# Replacements in a nanobody designed against a Halapricum BsuPI domain

The target was an intracellular proteinase inhibitor BsuPI domain-containing protein from Halapricum.

Target sequence: MATRRSRDMTLDCTLSVEQADGELSITLTATNTGSEPVELTFSDGQTIEAVAEHGSQEIWRYSEGRMFTQALRTERLAPDERLVESVTWSQPPAGGYDVRAWLCANGVDCGATAAVSP

Starting nanobody, numbered sequentially along the chain: DVQLVESGGGLVHPGGSLRLSCAASGRTSSIRTMGWFRQAPGKDREFVAAIRRSSGSTYYADSVQGRFTISRDNDKNSVYLQMNSLKPEDTAVYYCAARDYTSFSFPEGQFDYWGRGTQVTVSS

In silico complex, binder last:
């Protein structure tokens, strides 16, 4: 049972970051920890957003310079199901950053942060 | 652990049909997505189709949309790929794959369980 809400639909988001071949792979996992199905609606082809910050300054954003389809998408997560999405930060400059990522689902506040040092 | 076994491959003329089956066994209760990938000689493995275990939602690569149909039988922990209007370009080894979560994308690296594959050959 999620500690945030009793009986409400509850999404828990976690973030993992893997580094290989000069890239960071940023993976957000949204888990339905509640007892009811959760309906997720996305207004376009962007499922997650991710940003990297150095000293509170945003230095990278996944969506910058990208085009997304303008189609409404819906996904239903049953209890204990997970939605997993990944994006890539190519050739990140060396340094310490906080990476934040979150679901772009309408009306949903689900995200996480991880510190990275490429 | 999860094991996937494919069957139903073979040789067929262009325009023909073939039905692939994949049975899952072992710790199958965690499986959320099952699907098919294919690999032609000398080419990368590519996504073909997937189905969600719970909702039955289906997803197809553009190259097979309208010709292939994925379906499921949850009681038998099985999925099926009905392949119609087959073309020589569909010739490949077809692999069943599974993962324990859902996603709107189907990169092969996100599938942890794989069958040994079954050969499909479309030739005159």
């Amino acid at each position: 049972m999620a500690t945030r809400r009793s009986r409400d639909m509850t999404l828990d988001c976690t973030l993992s970051v893997e580094q290989a071949d000069g890239e960071l792979s940023i993976t957000l996992t949204a888990t339905n920890t509640g007892s009811e199905p959760v309906e997720l609606t996305f207004s376009d082809g962007q499922t997650i957003e991710a940003v990297a910050e150095h000293g509170s300054q945003e230095i990278w954003r996944y969506s910058e310079g990208r085009m997304f389809t303008q189609a409404l998408r819906t996904e239903r997560l049953a209890p204990d199901e997970r939605l997993v999405e990944s994006v890539t930060w190519s050739q990140p400059p060396a340094g310490g950053y906080d990476v934040r990522a979150w679901l772009c689902a309408n009306g949903v506040d689900c995200g996480a942060t991880a510190a990275v040092s490429p | 652990d999860v094991q996937l076994v494919e069957s139903g491959g073979g040789l067929v003329h262009p325009g023909g049909s073939l039905r692939l089956s994949c049975a899952a066994s072992g710790r199958t209760s965690s499986i959320r997505t099952m699907g098919w990938f294919r690999q032609a000689p000398g080419k990368d493995r590519e996504f073909v189709a997937a189905i969600r275990r719970s909702s039955g939602s289906t997803y197809y690569a553009d190259s097979v949309q309208g010709r292939f149909t994925i379906s499921r039988d949850n009681d038998k922990n099985s999925v099926y790929l009905q392949m119609n209007s087959l073309k020589p370009e569909d010739t490949a080894v077809y692999y069943c794959a599974a993962r324990d979560y859902t996603s709107f994308s189907f990169p092969e690296g996100q599938f942890d369980y794989w069958g040994r594959g079954t050969q499909v050959t479309v030739s005159s």

All structures and outcomes described here are computed predictions, and none has been checked by experiment.

## 1. S54V

S54, in the nanobody's CDR2, only grazed the target's E81 and was replaced with valine. Judged against the baseline, at this point the starting design, the variant's predicted hold on the target was neither firmer nor looser. Valine did rest against E81, but a small nonpolar contact with a charged side chain probably offered little. Serine was kept.

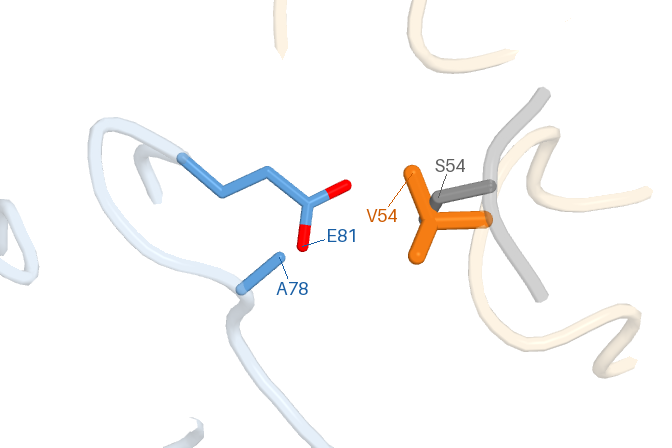
Close-up of S54V near A78 and E81, with the old side chain in gray, the new one in orange and the target's residues in blue. The close-ups each come from a single predicted structure, whose polar contacts are dashed; the text counts only contacts that most of the models share.

## 2. S103M

In CDR3, S103 hydrogen-bonded to the target's E85 and to the backbone of its V84. With methionine in its place, the binder was predicted to underperform the baseline by a wide margin. No reliable binding mode emerged, so there were no new contacts to interpret. Methionine lacks the hydroxyl and is much longer, and either difference could have mattered this close to the target's strand.

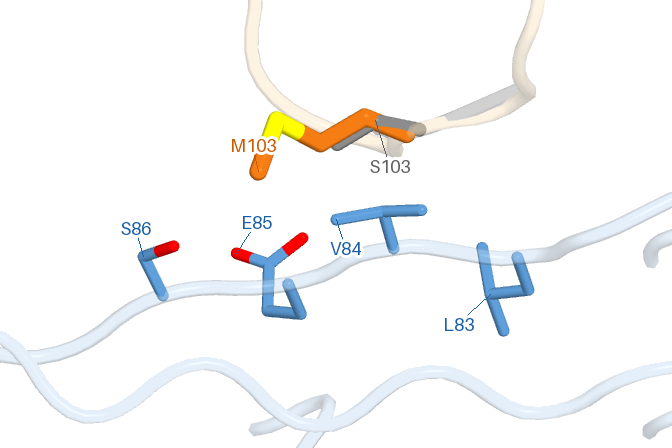
S103M with target residues L83, V84, E85 and S86.

## 3. S103T

Threonine was tried next at S103, adding a methyl group while retaining a hydroxyl like the one serving the target's V84 and E85. This binder was a far weaker predicted hit than the baseline. It too could not be placed on the target with confidence. A hydroxyl alone was apparently insufficient, which suggested that the site had little room for a branched side chain.

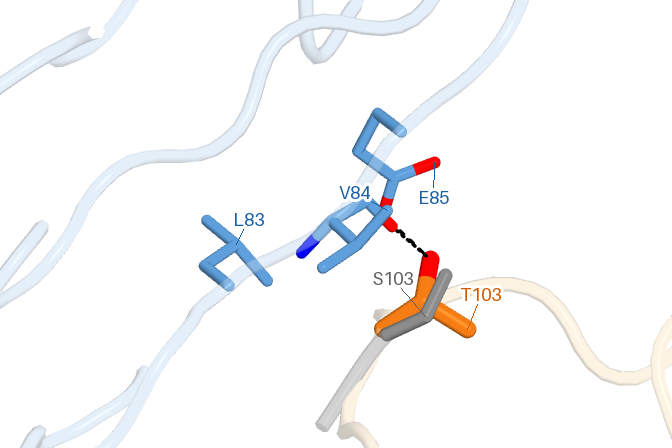
S103T beside L83, V84 and E85 of the target.

## 4. F104Q

The nanobody's F104 lay against the target's F42, T47, R73, E75, L83 and E85, and its backbone hydrogen-bonded to E85. With glutamine here, the complex was predicted to bind much less tightly than the baseline. The modelled arrangement was too uncertain to read. A flexible amide was probably a poor substitute for a flat ring covering both hydrophobic residues and the aliphatic stems of charged ones.

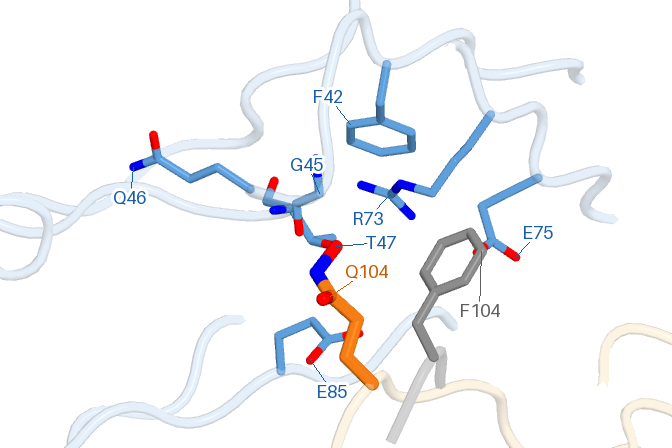
F104Q among target residues F42, T47, R73, E75 and E85.

## 5. F104R

Arginine then replaced the same CDR3 ring, whose partners included the target's hydrophobic F42 and L83 and acidic E75 and E85. The variant's computed hold was far looser than the baseline's. Again there was no trustworthy pose. Although arginine could in principle pair with the glutamates, the site seemed to favor a nonpolar ring over a complementary charge, and F104 stayed.

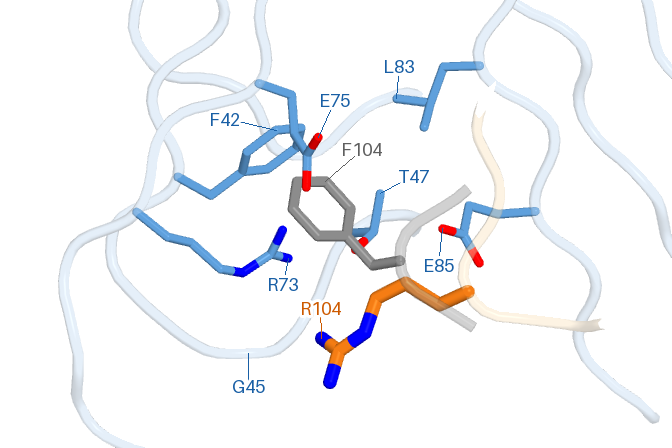
F104R among the target's F42, T47, R73, E75, L83 and E85.

## 6. S103P

Proline replaced the nanobody's S103, the hydrogen-bonding partner of the target's V84 backbone and E85. With S103P in place, the binder fell far below the baseline in the prediction. Its position on the target remained unresolved. Proline removes both the hydroxyl and the backbone NH and constrains the chain, any of which might have disturbed this closely fitted stretch of CDR3.

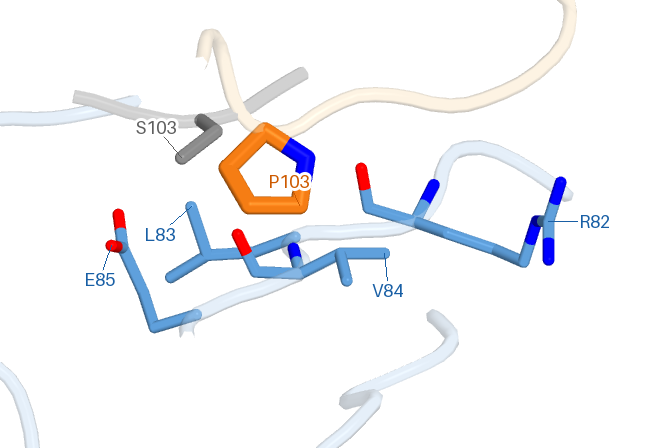
S103P laid onto the earlier design's pose, with target residues R82, L83, V84 and E85.

## 7. T102V

T102 in CDR3 formed backbone-to-backbone hydrogen bonds with the target's R82 and V84, and leaned on L83. Replacing it with valine gave a stronger predicted hit than the baseline. Both the strand-like pairing and the L83 contact persisted. Valine has nearly the shape of threonine with a methyl for the hydroxyl, so the gain probably came from a more hydrophobic surface beside the leucine. T102V became the baseline.

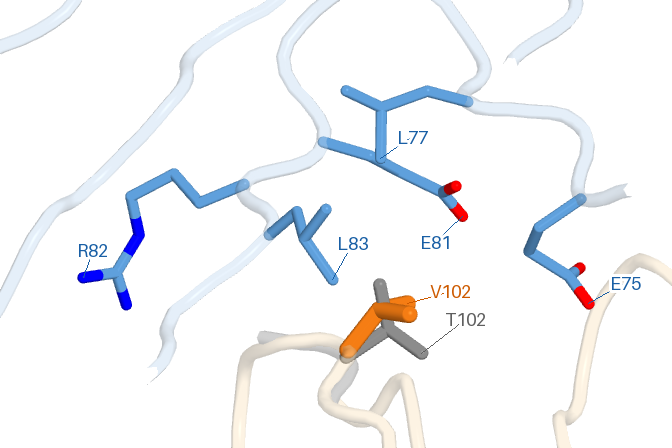
T102V with the target's E75, L77, E81, R82 and L83.

## 8. F104S

On this new baseline, serine replaced the nanobody's F104, the ring spanning the target's patch around F42 and L83. The complex was expected to bind less tightly than the baseline. S104 kept the backbone hydrogen bond to the target's E85 and added another to it, but the ring's packing was gone. The binder also lost the packing of R52 against target E75 and the bond from S105 to target E85. As with glutamine and arginine, polar chemistry apparently could not replace the buried aromatic surface.

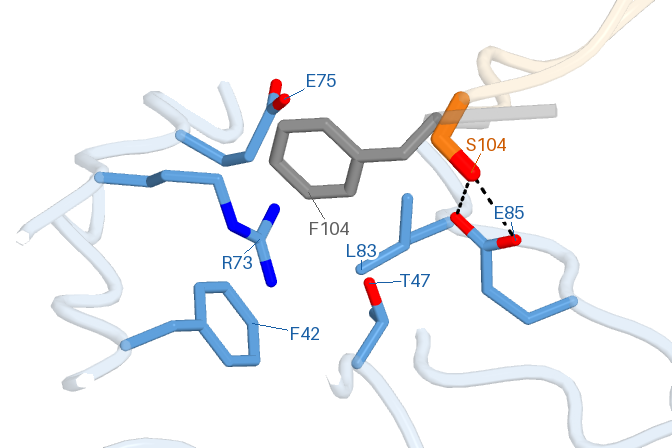
F104S with target residues F42, T47, R73, E75, L83 and E85.

## 9. Y101W

Y101, in CDR3, lay over the target's R82 and V84 and was exchanged for tryptophan. Judged against the baseline, the variant's predicted hold was looser. The indole touched the same residues, while the binder's S105 lost its hydrogen bond to target E85. The larger ring may have nudged the loop, though the contacts did not establish a cause. Tyrosine was retained.

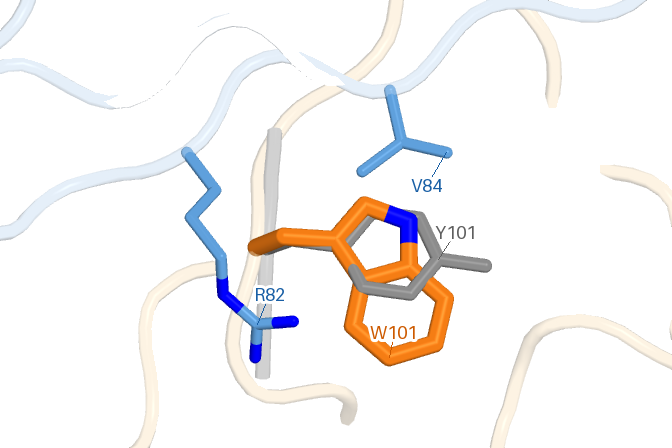
Y101W over R82 and V84 of the target.

## 10. S105Q

Further along CDR3, S105 hydrogen-bonded to the target's E85. With glutamine in its place, the binder was predicted to outperform the baseline. Q105 gave up that bond but lay along the target's E85 and S86 and hydrogen-bonded to the S86 backbone. Its greater reach probably extended the interface along the strand. S105Q joined T102V in the baseline.

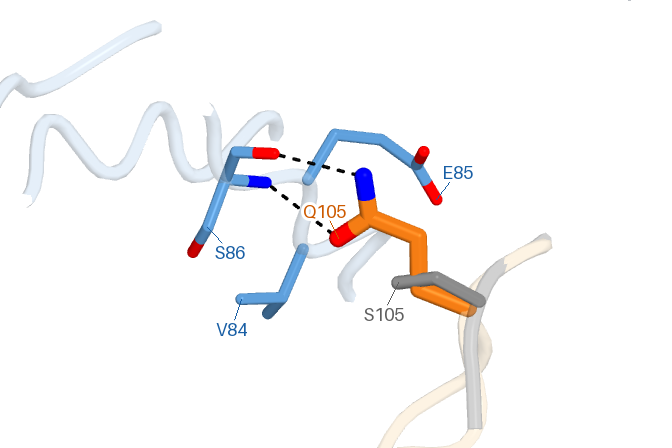
S105Q alongside target residues V84, E85 and S86.

## 11. R32N

In CDR1, R32 pressed against the target's E81 and formed a salt bridge with it. The binder with asparagine here was a weaker predicted hit than the baseline. N32 managed only a hydrogen bond to E81. The binder's V102 gained contact with target L77, but F104 lost its packing against target R73 and E85, as did Q105 against E85. Losing the charge pair, along with this shift in CDR3, was the likely cost, and arginine stayed.

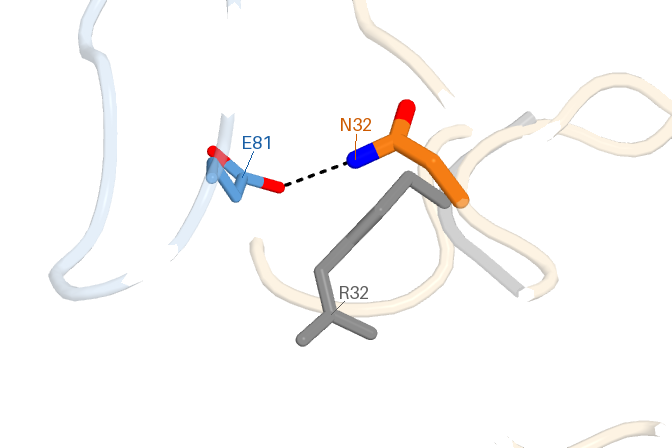
R32N opposite the target's E81.

## 12. R52N

R52, in CDR2, formed salt bridges with the target's E75 and E81 and hydrogen-bonded to the backbone of its R76. Asparagine was substituted, and the complex was predicted to bind more tightly than the baseline. N52 only brushed E75, while the binder's S55 gained a hydrogen bond to that glutamate. The contacts did not readily explain an improvement after the loss of salt bridges; perhaps the smaller residue let CDR2 settle closer. R52N was carried forward with T102V and S105Q.

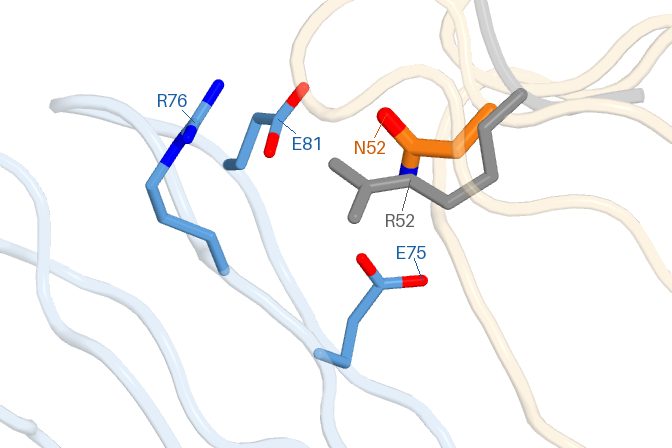
R52N with target residues E75, R76 and E81.

## 13. S103N

Asparagine replaced the nanobody's S103, which still hydrogen-bonded to the target's V84 backbone and E85. The variant's modelled hold was far looser than the baseline's. N103 preserved those bonds and added packing against both residues. Next door, however, the binder's F104 lost contact with target T47 and L83, and its backbone bond to E85. The extra bulk seemed to unseat the ring, consistent with every replacement here being larger than serine.

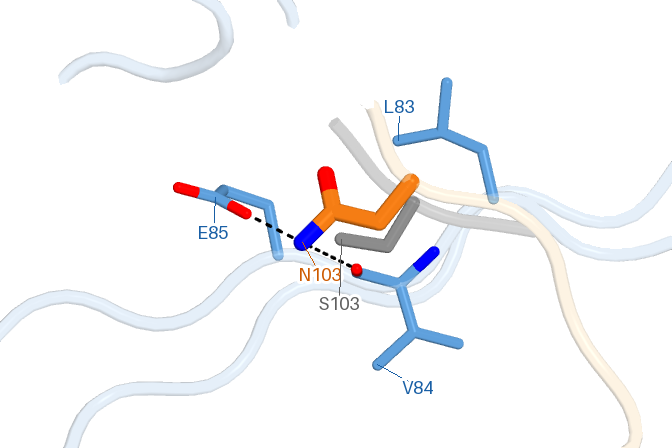
S103N beside the target's L83, V84 and E85.

## 14. Y59H

Y59, in CDR2, hydrogen-bonded to the target's E75. With histidine in its place, the binder roughly matched the baseline in the prediction. The shorter side chain scarcely reached E75. That bond was apparently dispensable, perhaps because the binder's S55 and S57 were also positioned to serve the glutamate. The baseline kept tyrosine.

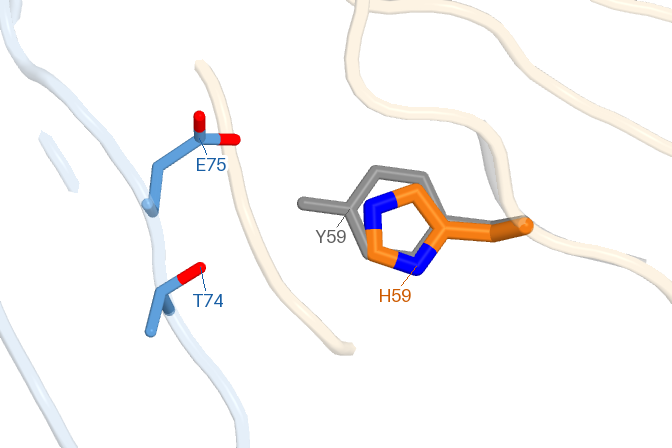
Y59H near target residues T74 and E75.

## 15. S54H

By now the nanobody's S54 hydrogen-bonded to the target's E81 and, through its backbone, to R76. The binder with histidine here was a comparable predicted hit to the baseline. H54 kept the backbone bond and traded the E81 bond for packing against the target's A78 and E81. As with valine, the side chain's identity seemed to matter little, and the replacement was not adopted.

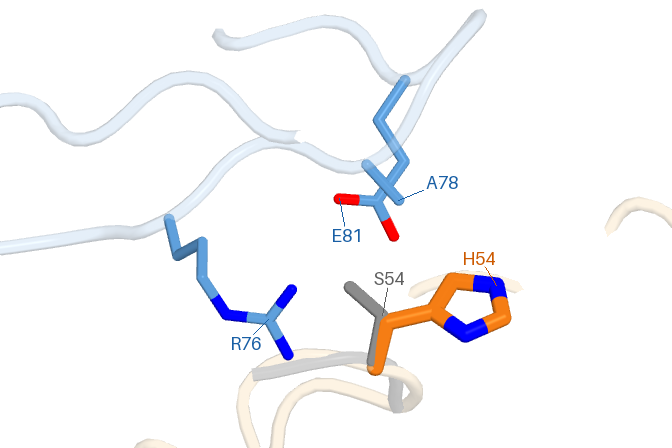
S54H with the target's R76, A78 and E81.

## 16. S57K

S57, another CDR2 hydrogen-bonding partner of the target's E75, was replaced with lysine. The complex was predicted to bind about as tightly as the baseline. K57 formed no salt bridge with E75, and instead lay against the target's T74 and hydrogen-bonded to it. The binder's V102 also gained contact with E75. These exchanges presumably balanced out, and serine remained.

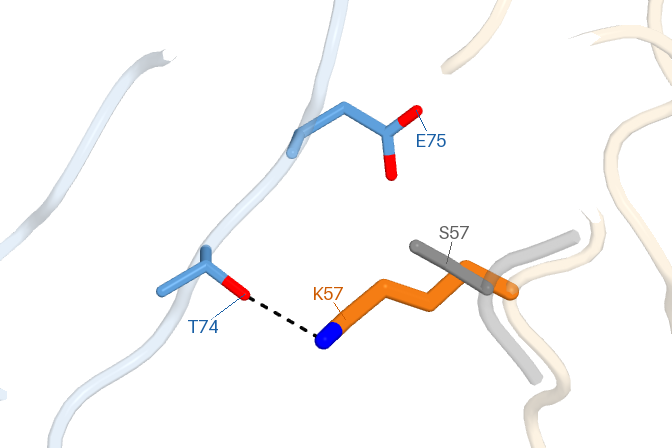
S57K beside target residues T74 and E75.

## The resulting design

The best design combined R52N, T102V and S105Q. Its predicted binding was far better than that of the starting nanobody, and its interface was modelled with confidence.

Final sequence: DVQLVESGGGLVHPGGSLRLSCAASGRTSSIRTMGWFRQAPGKDREFVAAINRSSGSTYYADSVQGRFTISRDNDKNSVYLQMNSLKPEDTAVYYCAARDYVSFQFPEGQFDYWGRGTQVTVSS

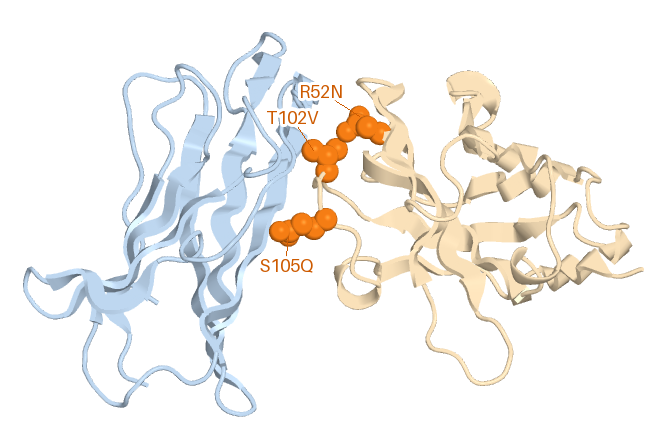
The whole final complex, with the target in pale blue, the binder in pale orange and the side chains that differ from the start as orange spheres.

## What the target wanted from a binder

The predictions favored a CDR3 running along the target's strand from R82 to S86. On the binder, that meant tyrosine rather than tryptophan at 101, hydrophobic valine at 102 beside target L83, and glutamine at 105 reaching the target's S86 backbone. The least forgiving positions were 103, where only the small serine was tolerated, and 104, where phenylalanine covered the target's patch around F42 and L83.

Outside CDR3, the predictions favored the binder's R32 paired with target E81, but asparagine over arginine at 52, so a salt bridge was not automatically an asset. CDR2 met the target's E75 and E81 with neutral hydrogen-bonding side chains, and positions 54, 57 and 59 each tolerated replacement without a clear gain. The changes to avoid were added bulk or proline at 103, polar or charged residues at 104, a larger ring at 101 and loss of the positive charge at 32.